# Mutating a nanobody against ribonuclease P protein

The target is the ribonuclease P protein component from Cytophagales: MRDCTFSKRERLHSKKLIKELFAKGSSFFLYPFKVIYLNQPNDTTHRLLVSVSKKKLRRAVDRNYIKRRVKEAYRLNKYVLEERGVPKKLIALIYVSQDLMGYREIEPKLKKILHKIPAAKNPTNE

The starting nanobody, numbered sequentially along its chain: EVQLVESGGGVVQPGGSLRLSCVASRIIKRLGVMAWYRQTPGNQRDWLATIDRDLDTFYADSVKGRFTVSRDNAKNTVYLQMNSLRPEDTALYYCRDEKRDYWGQGTLVTVSS

The two are predicted to dock like this:
């Protein structure tokens, strides 16, 4: 049975961990997101940060609307990471579009992102 | 019909520089989120750099500090300045309009050994 929850533990809030993710994380781009990820093998969950800057969407209501749609798409599709055996990661999704994208546009992009995040073991264990 | 045309590829020695250009068709009235990719034989296209409409730029780790993406909206053109080129930078280089999903035909960069 697929887990479709998105608990407080699955959210990335720690300033220390956010700094580490941006300093040491690997990245790729899949429009409308820049994706940054970092292995956290001792963690019990993946942790997600969704970032939408005022430069992209000036109104807070619009930024929150995008964040809610991205979090909903993640919640419904995060099972992809478990089924692929992906080691636990910190993940940042940085929204770079000025468009107020709908769920039907966001969800397929997020699913592709989740398939692209590496499932490979820690490089030192290869 | 071709919507994006890359140019500026060629042969350079290691440590050299090239500037690539990507000219968008006049039908594309305003450039959106634009990116550069490269591809070596037998491999997928690798993302290199993105520039958005606010002129914010993003770079892959492999090229950060060596490559600079820029744009001239009046000329409907995006540039990739490539410095400190290495043999592993040899590839076919593409620009892409991310929202419209248009790709150019590519321009070949060879860093000679």
């Amino acid at each position: 049975m697929r887990d479709c929850t998105f608990s407080k533990r699955e959210r990335l809030h720690s300033k220390k961990l956010i700094k580490e993710l941006f300093a040491k994380g690997s990245s790729f781009f899949l429009y409308p997101f820049k994706v940054i990820y970092l292995n956290q093998p001792n963690d019990t969950t993946h942790r997600l940060l969704v970032s939408v800057s005022k430069k992209k969407l000036r109104r807070a209501v619009d930024r929150n609307y995008i964040k809610r749609r991205v979090k909903e798409a993640y919640r419904l599709n995060k099972y992809v990471l478990e089924e692929r055996g992906v080691p636990k990661k910190l993940i940042a999704l940085i929204y770079v579009s000025q468009d107020l994208m709908g769920y039907r546009e966001i969800e397929p992009k997020l699913k592709k992102i989740l398939h692209k995040i590496p499932a490979a073991k820690n490089p030192t264990n290869e | 019909e071709v919507q994006l045309v890359e140019s500026g590829g060629g042969v350079v020695q290691p440590g050299g520089s090239l500037r690539l250009s990507c000219v968008a068709s006049r039908i594309i009235k305003r450039l959106g989120v634009m990116a550069w990719y490269r591809q070596t034989p037998g491999n997928q296209r690798d993302w290199l750099a993105t520039i958005d409409r606010d002129l914010d730029t993003f770079y892959a780790d492999s090229v950060k500090g060596r490559f600079t993406v820029s744009r001239d909206n009046a000329k409907n053109t995006v540039y990739l300045q490539m410095n400190s080129l290495r043999p592993e930078d040899t590839a076919l280089y593409y620009c892409r309009d991310e929202k419209r999903d248009y790709w150019g035909q590519g321009t070949l960069v060879t860093v000679s050994s």

All structures and binding effects here are computed predictions, untested by experiment.

## Round 1: D52E/R53I/E98D

Could D52E/R53I/E98D loosen the binder's grip on the target?

Prediction: Yes, drastically.

In the starting design, our first baseline, CDR2's D52 forms a salt bridge with target K56 and R53 rests against target Q98. CDR3's E98 lies against target F29 and Y31. The variant has no reliable pose, so the culprit is unclear.

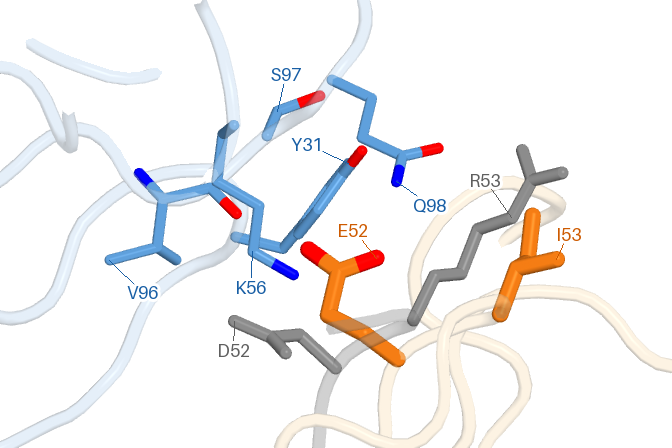
D52E and R53I near target Y31, K56 and Q98, with old side chains gray, new ones orange and target residues blue. Dashes in these pictures mark polar contacts in a single prediction; some don't hold up in repeat predictions, and the text doesn't count them.

## Round 2: D52H

Does D52H favor or disfavor binding?

Prediction: It strongly disfavors binding.

Histidine is bulkier than aspartate and mostly neutral, a poor substitute in the salt bridge to target K56. This mutation alone leaves the model without a convincing pose, suggesting that the charge pair anchors CDR2.

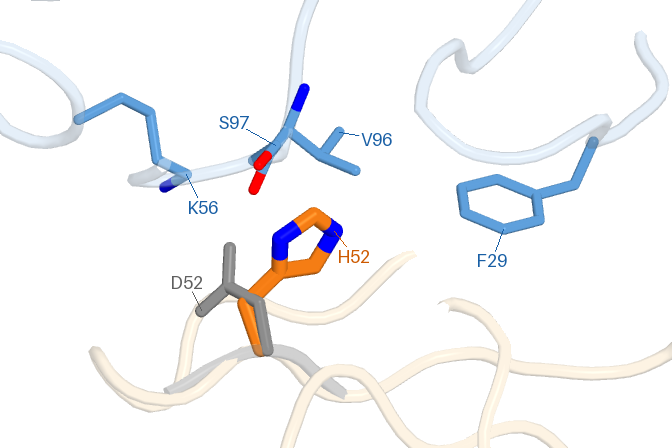
D52H laid onto the baseline pose, near target F29, K56 and V96.

## Round 3: D56H

Is D56H a gain or a loss for binding?

Prediction: Seemingly a large loss.

CDR2's D56 forms salt bridges with two target lysines, K55 and K56, whereas histidine only grazes them. This positive patch appears to need a second acid from the binder.

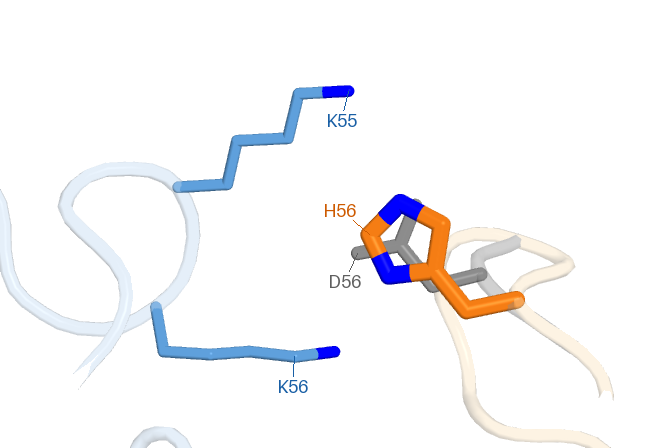
D56H beside target K55 and K56.

## Round 4: D54S/Y59F

Would the binder bind better or worse after D54S/Y59F?

Prediction: Better.

In CDR2, S54 gives up the aspartate's salt bridge to target K56 but keeps the hydrogen bond to target Q98. It also nestles against both lysines and hydrogen-bonds to the K55 backbone. Position 59 only brushes target S27 either way. A small neutral residue may fit better at 54, though the mutations are not separated. Both enter the baseline.

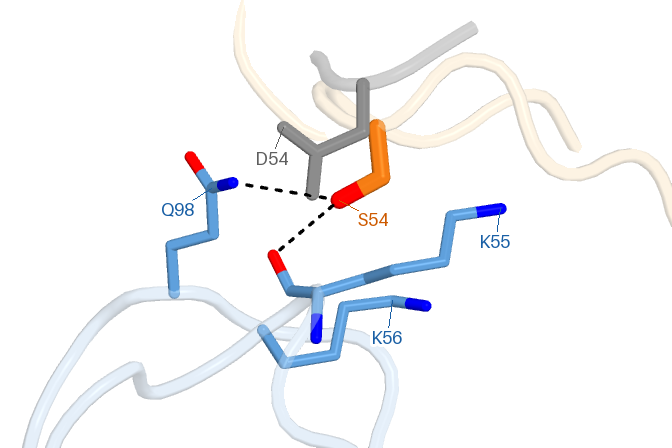
D54S among target K55, K56 and Q98.

## Round 5: S54Y/F58E/F59Y

Could S54Y/F58E/F59Y cost the binder some of its hold?

Prediction: Yes, a great deal.

No dependable pose emerges. Tyrosine may crowd the spot where S54 meets target K55, K56 and Q98, while glutamate removes the CDR2 ring resting on target K34 and V96. F59Y simply restores the starting residue.

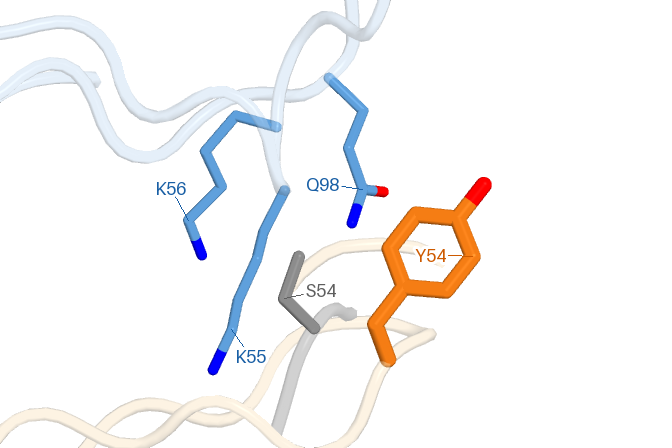
S54Y near target K55, K56 and Q98.

## Round 6: F58Y

Does F58Y help or hinder binding?

Prediction: It helps.

Tyrosine keeps the ring against target K34 and V96, and its hydroxyl may suit the partly polar surroundings. Framework residue W47 now reaches K34 too, while S54 trades its hydrogen bonds to target K55 and Q98 for one to K56. F58Y joins the baseline.

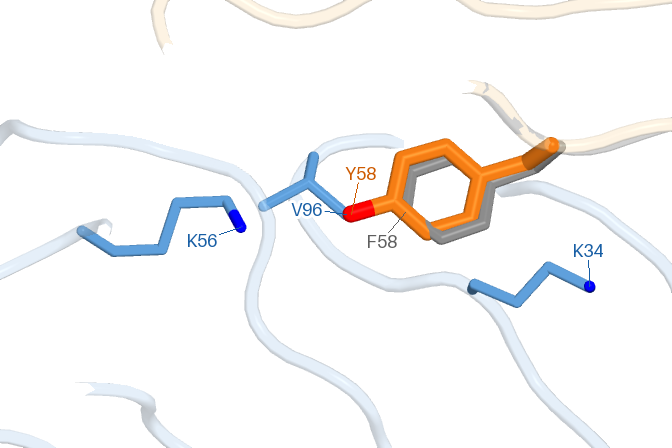
F58Y with target K34, K56 and V96.

## Round 7: V33L/T50P

Would you count V33L/T50P as a gain or a loss?

Prediction: A heavy loss, it seems.

CDR1's V33 sits against target Y31 and V96, and CDR2's T50 against target F29. The variant cannot be placed with confidence. Leucine adds bulk and proline removes a backbone hydrogen-bond donor, so either could disturb this hydrophobic contact.

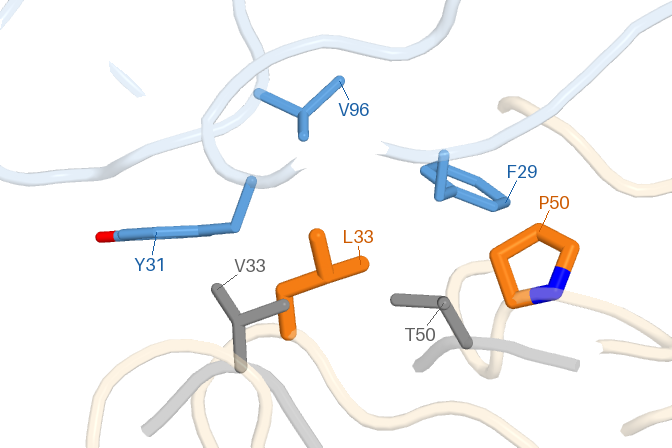
V33L and T50P near target F29, Y31 and V96.

## Round 8: R53T/D56Y/K99Y

Would the binder attach better or worse with R53T/D56Y/K99Y?

Prediction: Much worse, apparently.

R53 is by now marginal, but the other mutations remove charge pairs: D56 with target K55 and K56, and CDR3's K99 with target D99. The model finds no settled pose. Given round 3, losing D56 could be explanation enough.

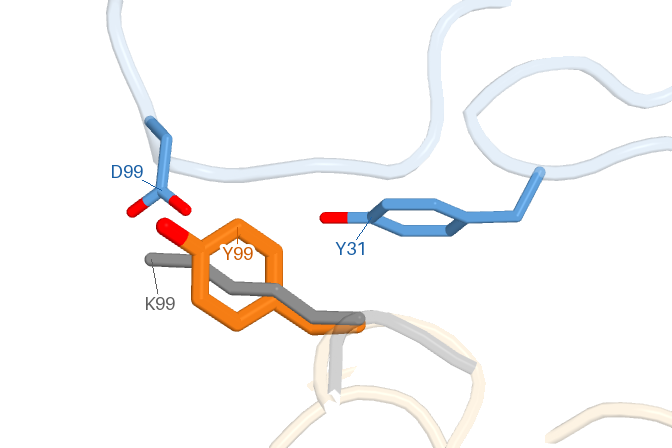
K99Y laid onto the baseline pose, beside target Y31 and D99.

## Round 9: S54D/Y58F/E98G

Might S54D/Y58F/E98G weaken the grip?

Prediction: Yes, the grip loosens.

Two mutations undo earlier changes: D54 regains its salt bridge to target K56, and with F58 back, W47 loses target K34. Glycine removes the side chain that E98 laid against target F29 and Y31. Binder V33, A35 and F58 pick up contact with F29, apparently without making up the difference.

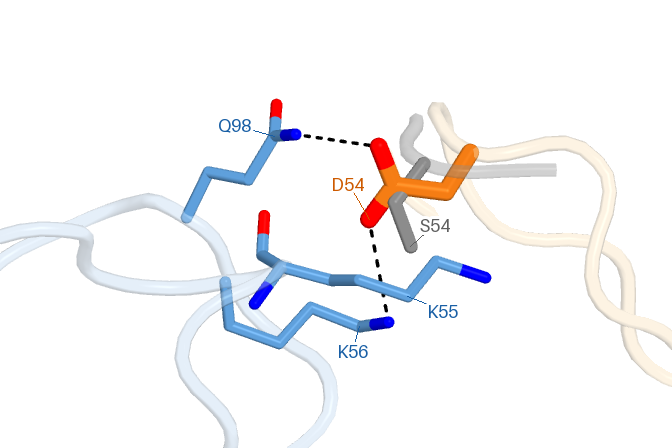
S54D beside target K55, K56 and Q98.

## Round 10: R53G/S54T/F59L

Does R53G/S54T/F59L work for or against binding?

Prediction: It works in its favor.

T54 keeps the hydrogen bond to target K56 and, with its extra methyl group, packs against Q98 as well as both lysines. Positions 53 and 59 stay peripheral, although glycine could let the loop relax. The credit cannot be divided, and all three enter the baseline.

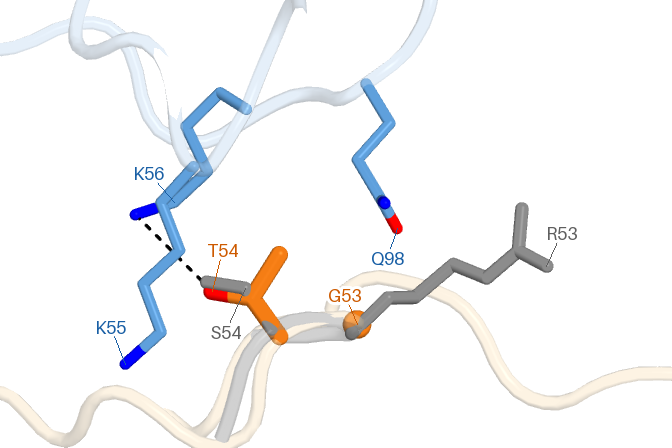
S54T and R53G near target K55, K56 and Q98.

## Round 11: T50I/Y58I

Is T50I/Y58I likely to be a gain or a loss?

Prediction: Seemingly a major loss.

I50 keeps target F29 and adds V96, but I58 loses V96, and W47 no longer reaches target K34. A branched side chain probably cannot span K34 and V96 as the flat tyrosine ring does.

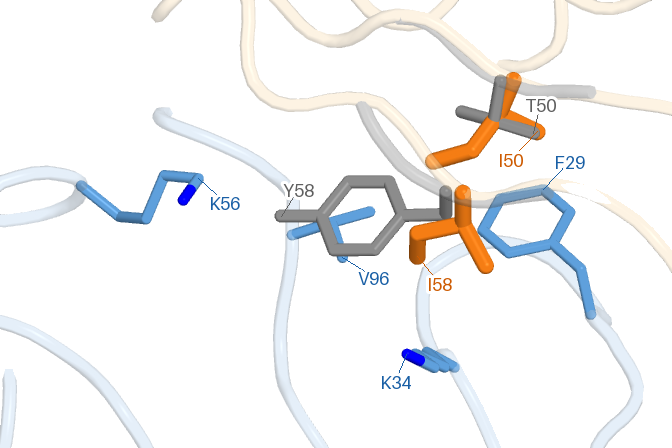
Y58I and T50I with target F29, K34 and V96.

## Round 12: V33I/K99D

Would the binder hold on better or worse after V33I/K99D?

Prediction: Worse, apparently.

I33 retains target Y31 and V96 and adds S97. At binder position 99, aspartate hydrogen-bonds to Y31, but the salt bridge with target D99 becomes a close encounter between negative charges. That repulsion is the likelier cause.

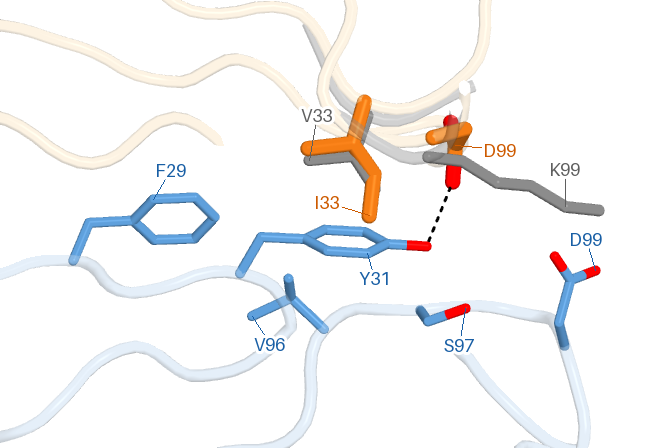
V33I and K99D near target Y31, V96, S97 and D99.

## Round 13: T54D/E98G

Could T54D/E98G cost the binder some grip?

Prediction: Yes, it loosens sharply.

D54 forms a salt bridge with target K56 and a hydrogen bond to Q98, but packs only against K55, where threonine fitted against all three. G98 loses target F29 and scarcely meets Y31. As in round 9, an extra salt bridge does not rescue this pairing.

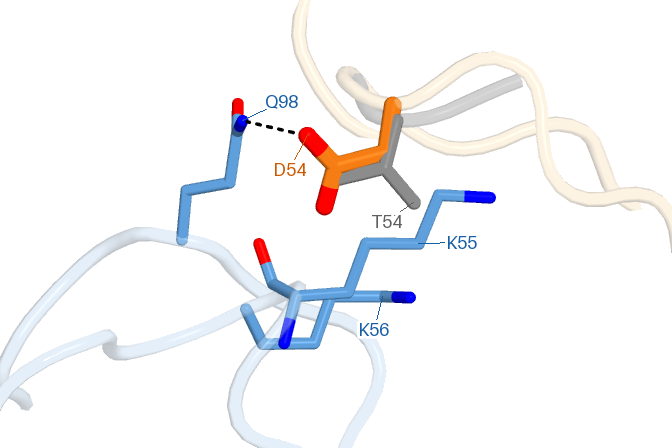
T54D among target K55, K56 and Q98.

## Round 14: D52G/T54S/Y58F

Is binding favored or disfavored by D52G/T54S/Y58F?

Prediction: Strongly disfavored.

G52 loses the salt bridge to target K56, and S54 retains only its hydrogen bond there. D56 also loses its salt bridge to target K55. At target K34, F58 stays in contact, but W47 slips away and binder K64 brings a like charge close. Round 2 makes the missing D52 a leading suspect.

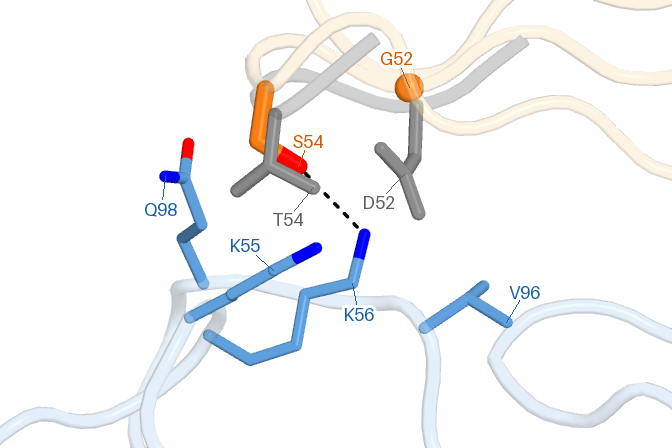
T54S and D52G near target K55, K56 and Q98.

## Round 15: V33L/T50D

Does V33L/T50D amount to a gain or a loss?

Prediction: A large loss, by the look of it.

The binder adopts a different pose. L33 leaves target Y31 and V96 for R68, R69 and E72, while D50 leaves F29 for a salt bridge with R69. Burying a charge against F29 would be costly, which may explain the move.

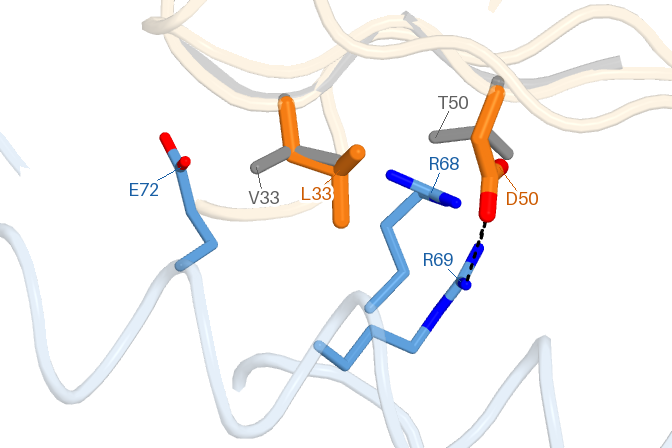
V33L and T50D near target R68, R69 and E72, with the old binder laid onto the new pose.

## Round 16: R30E/Y58K

After R30E/Y58K, would the binder bind better or worse?

Prediction: Far worse.

CDR1's R30 hardly reaches target Q98, whereas Y58 is well seated on K34 and V96. No credible pose remains. Replacing the ring with a positive charge beside target K34 is the more plausible problem.

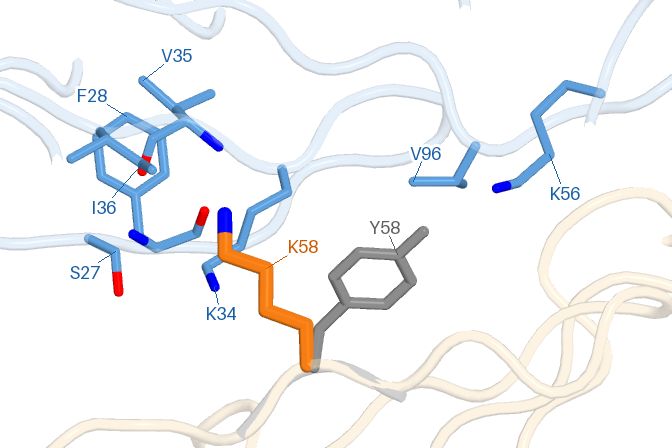
Y58K laid onto the baseline pose, near target K34, K56 and V96.

## Round 17: T54D/K99D

Could the binder lose some of its hold with T54D/K99D?

Prediction: Yes, much of it.

T54D removes the threonine fitted against target K55, K56 and Q98, and K99D replaces the partner of target D99 with another acid. The pose becomes too uncertain to read, but both mutations have appeared in earlier setbacks.

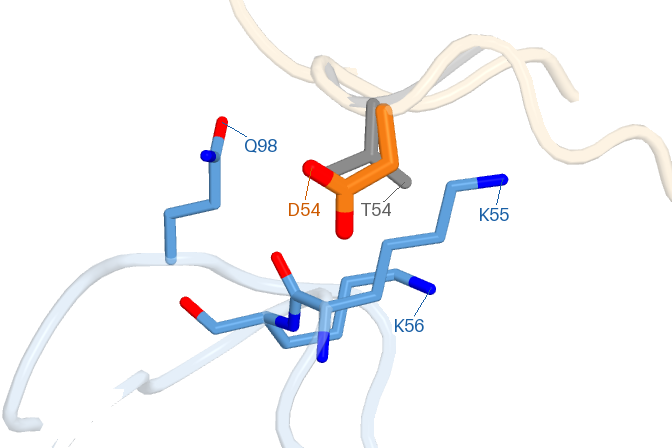
T54D laid onto the baseline pose, beside target K55, K56 and Q98.

## Round 18: T50F/L59Y

Does T50F/L59Y favor or disfavor binding?

Prediction: It disfavors binding.

F50 touches target K34 and V96 as well as F29, while Y59 stays at the margin. Meanwhile, binder K99 loses its packing against target Y31. The larger ring may shift the interface rather than fill a gap.

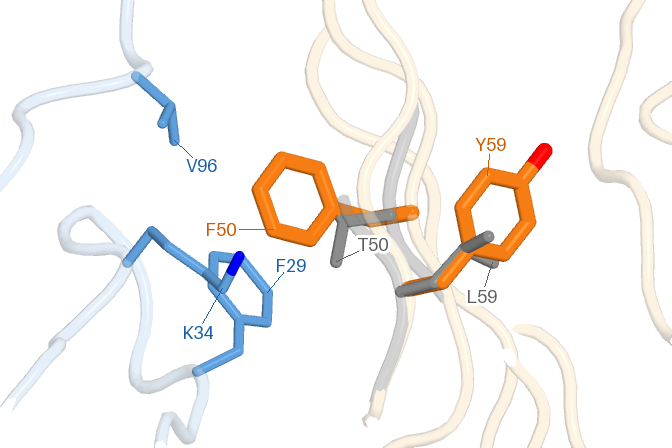
T50F and L59Y near target F29, K34 and V96.

## Round 19: T50I

Is T50I by itself a gain or a loss?

Prediction: Seemingly a loss.

Isoleucine keeps target F29 and adds V96, so the contacts alone do not explain the decline. Threonine's smaller size or its hydroxyl may matter. The drop is milder than in round 11, which suggests that Y58I does harm of its own.

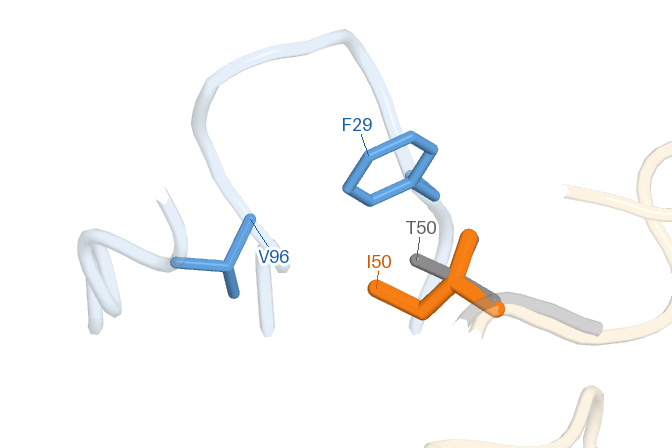
T50I beside target F29 and V96.

## What this target wants

The best design is the round 10 baseline, which differs from the start by R53G/D54T/F58Y/Y59L: EVQLVESGGGVVQPGGSLRLSCVASRIIKRLGVMAWYRQTPGNQRDWLATIDGTLDTYLADSVKGRFTVSRDNAKNTVYLQMNSLRPEDTALYYCRDEKRDYWGQGTLVTVSS

It has a confidently modeled interface and is predicted to bind far better than the starting nanobody.

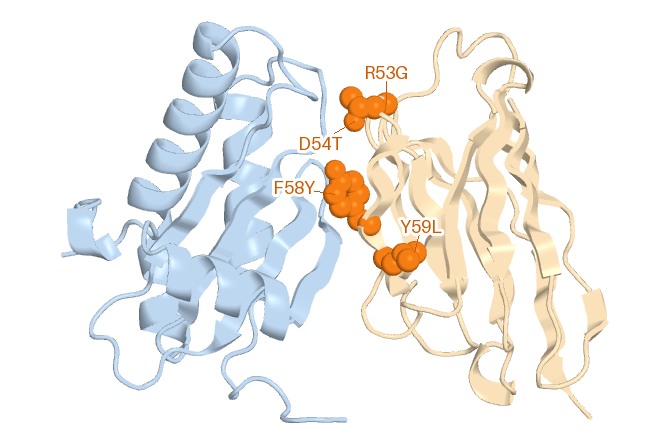
The final complex, with the target pale blue, the binder pale orange and the changed side chains as orange spheres.

At target K55 and K56, the predictions favor aspartates at binder positions 52 and 56, with a small, neutral hydroxyl residue between them. The best design has T54, and every return to a third aspartate there fares worse, though always alongside other mutations.

On the target's strands, the models prefer an aromatic ring at binder position 58, tyrosine over phenylalanine, spanning K34 and V96. Compact residues suit the neighboring surface, with binder T50 on target F29 and V33 on Y31 and V96. In the framework, W47 covers target F28, F29 and K34, and D61 hydrogen-bonds to S27, although neither is tested by mutation.

In CDR3, the predictions favor keeping E98 against target F29 and Y31, and a positive K99 opposite target D99. Binder positions 53 and 59 make little contact and seem more forgiving.

The changes to avoid, on these predictions, are removing either anchoring aspartate, losing the ring at 58, placing like charges face to face, and putting bulk, charge or proline at 50, where even added contacts bring no expected gain.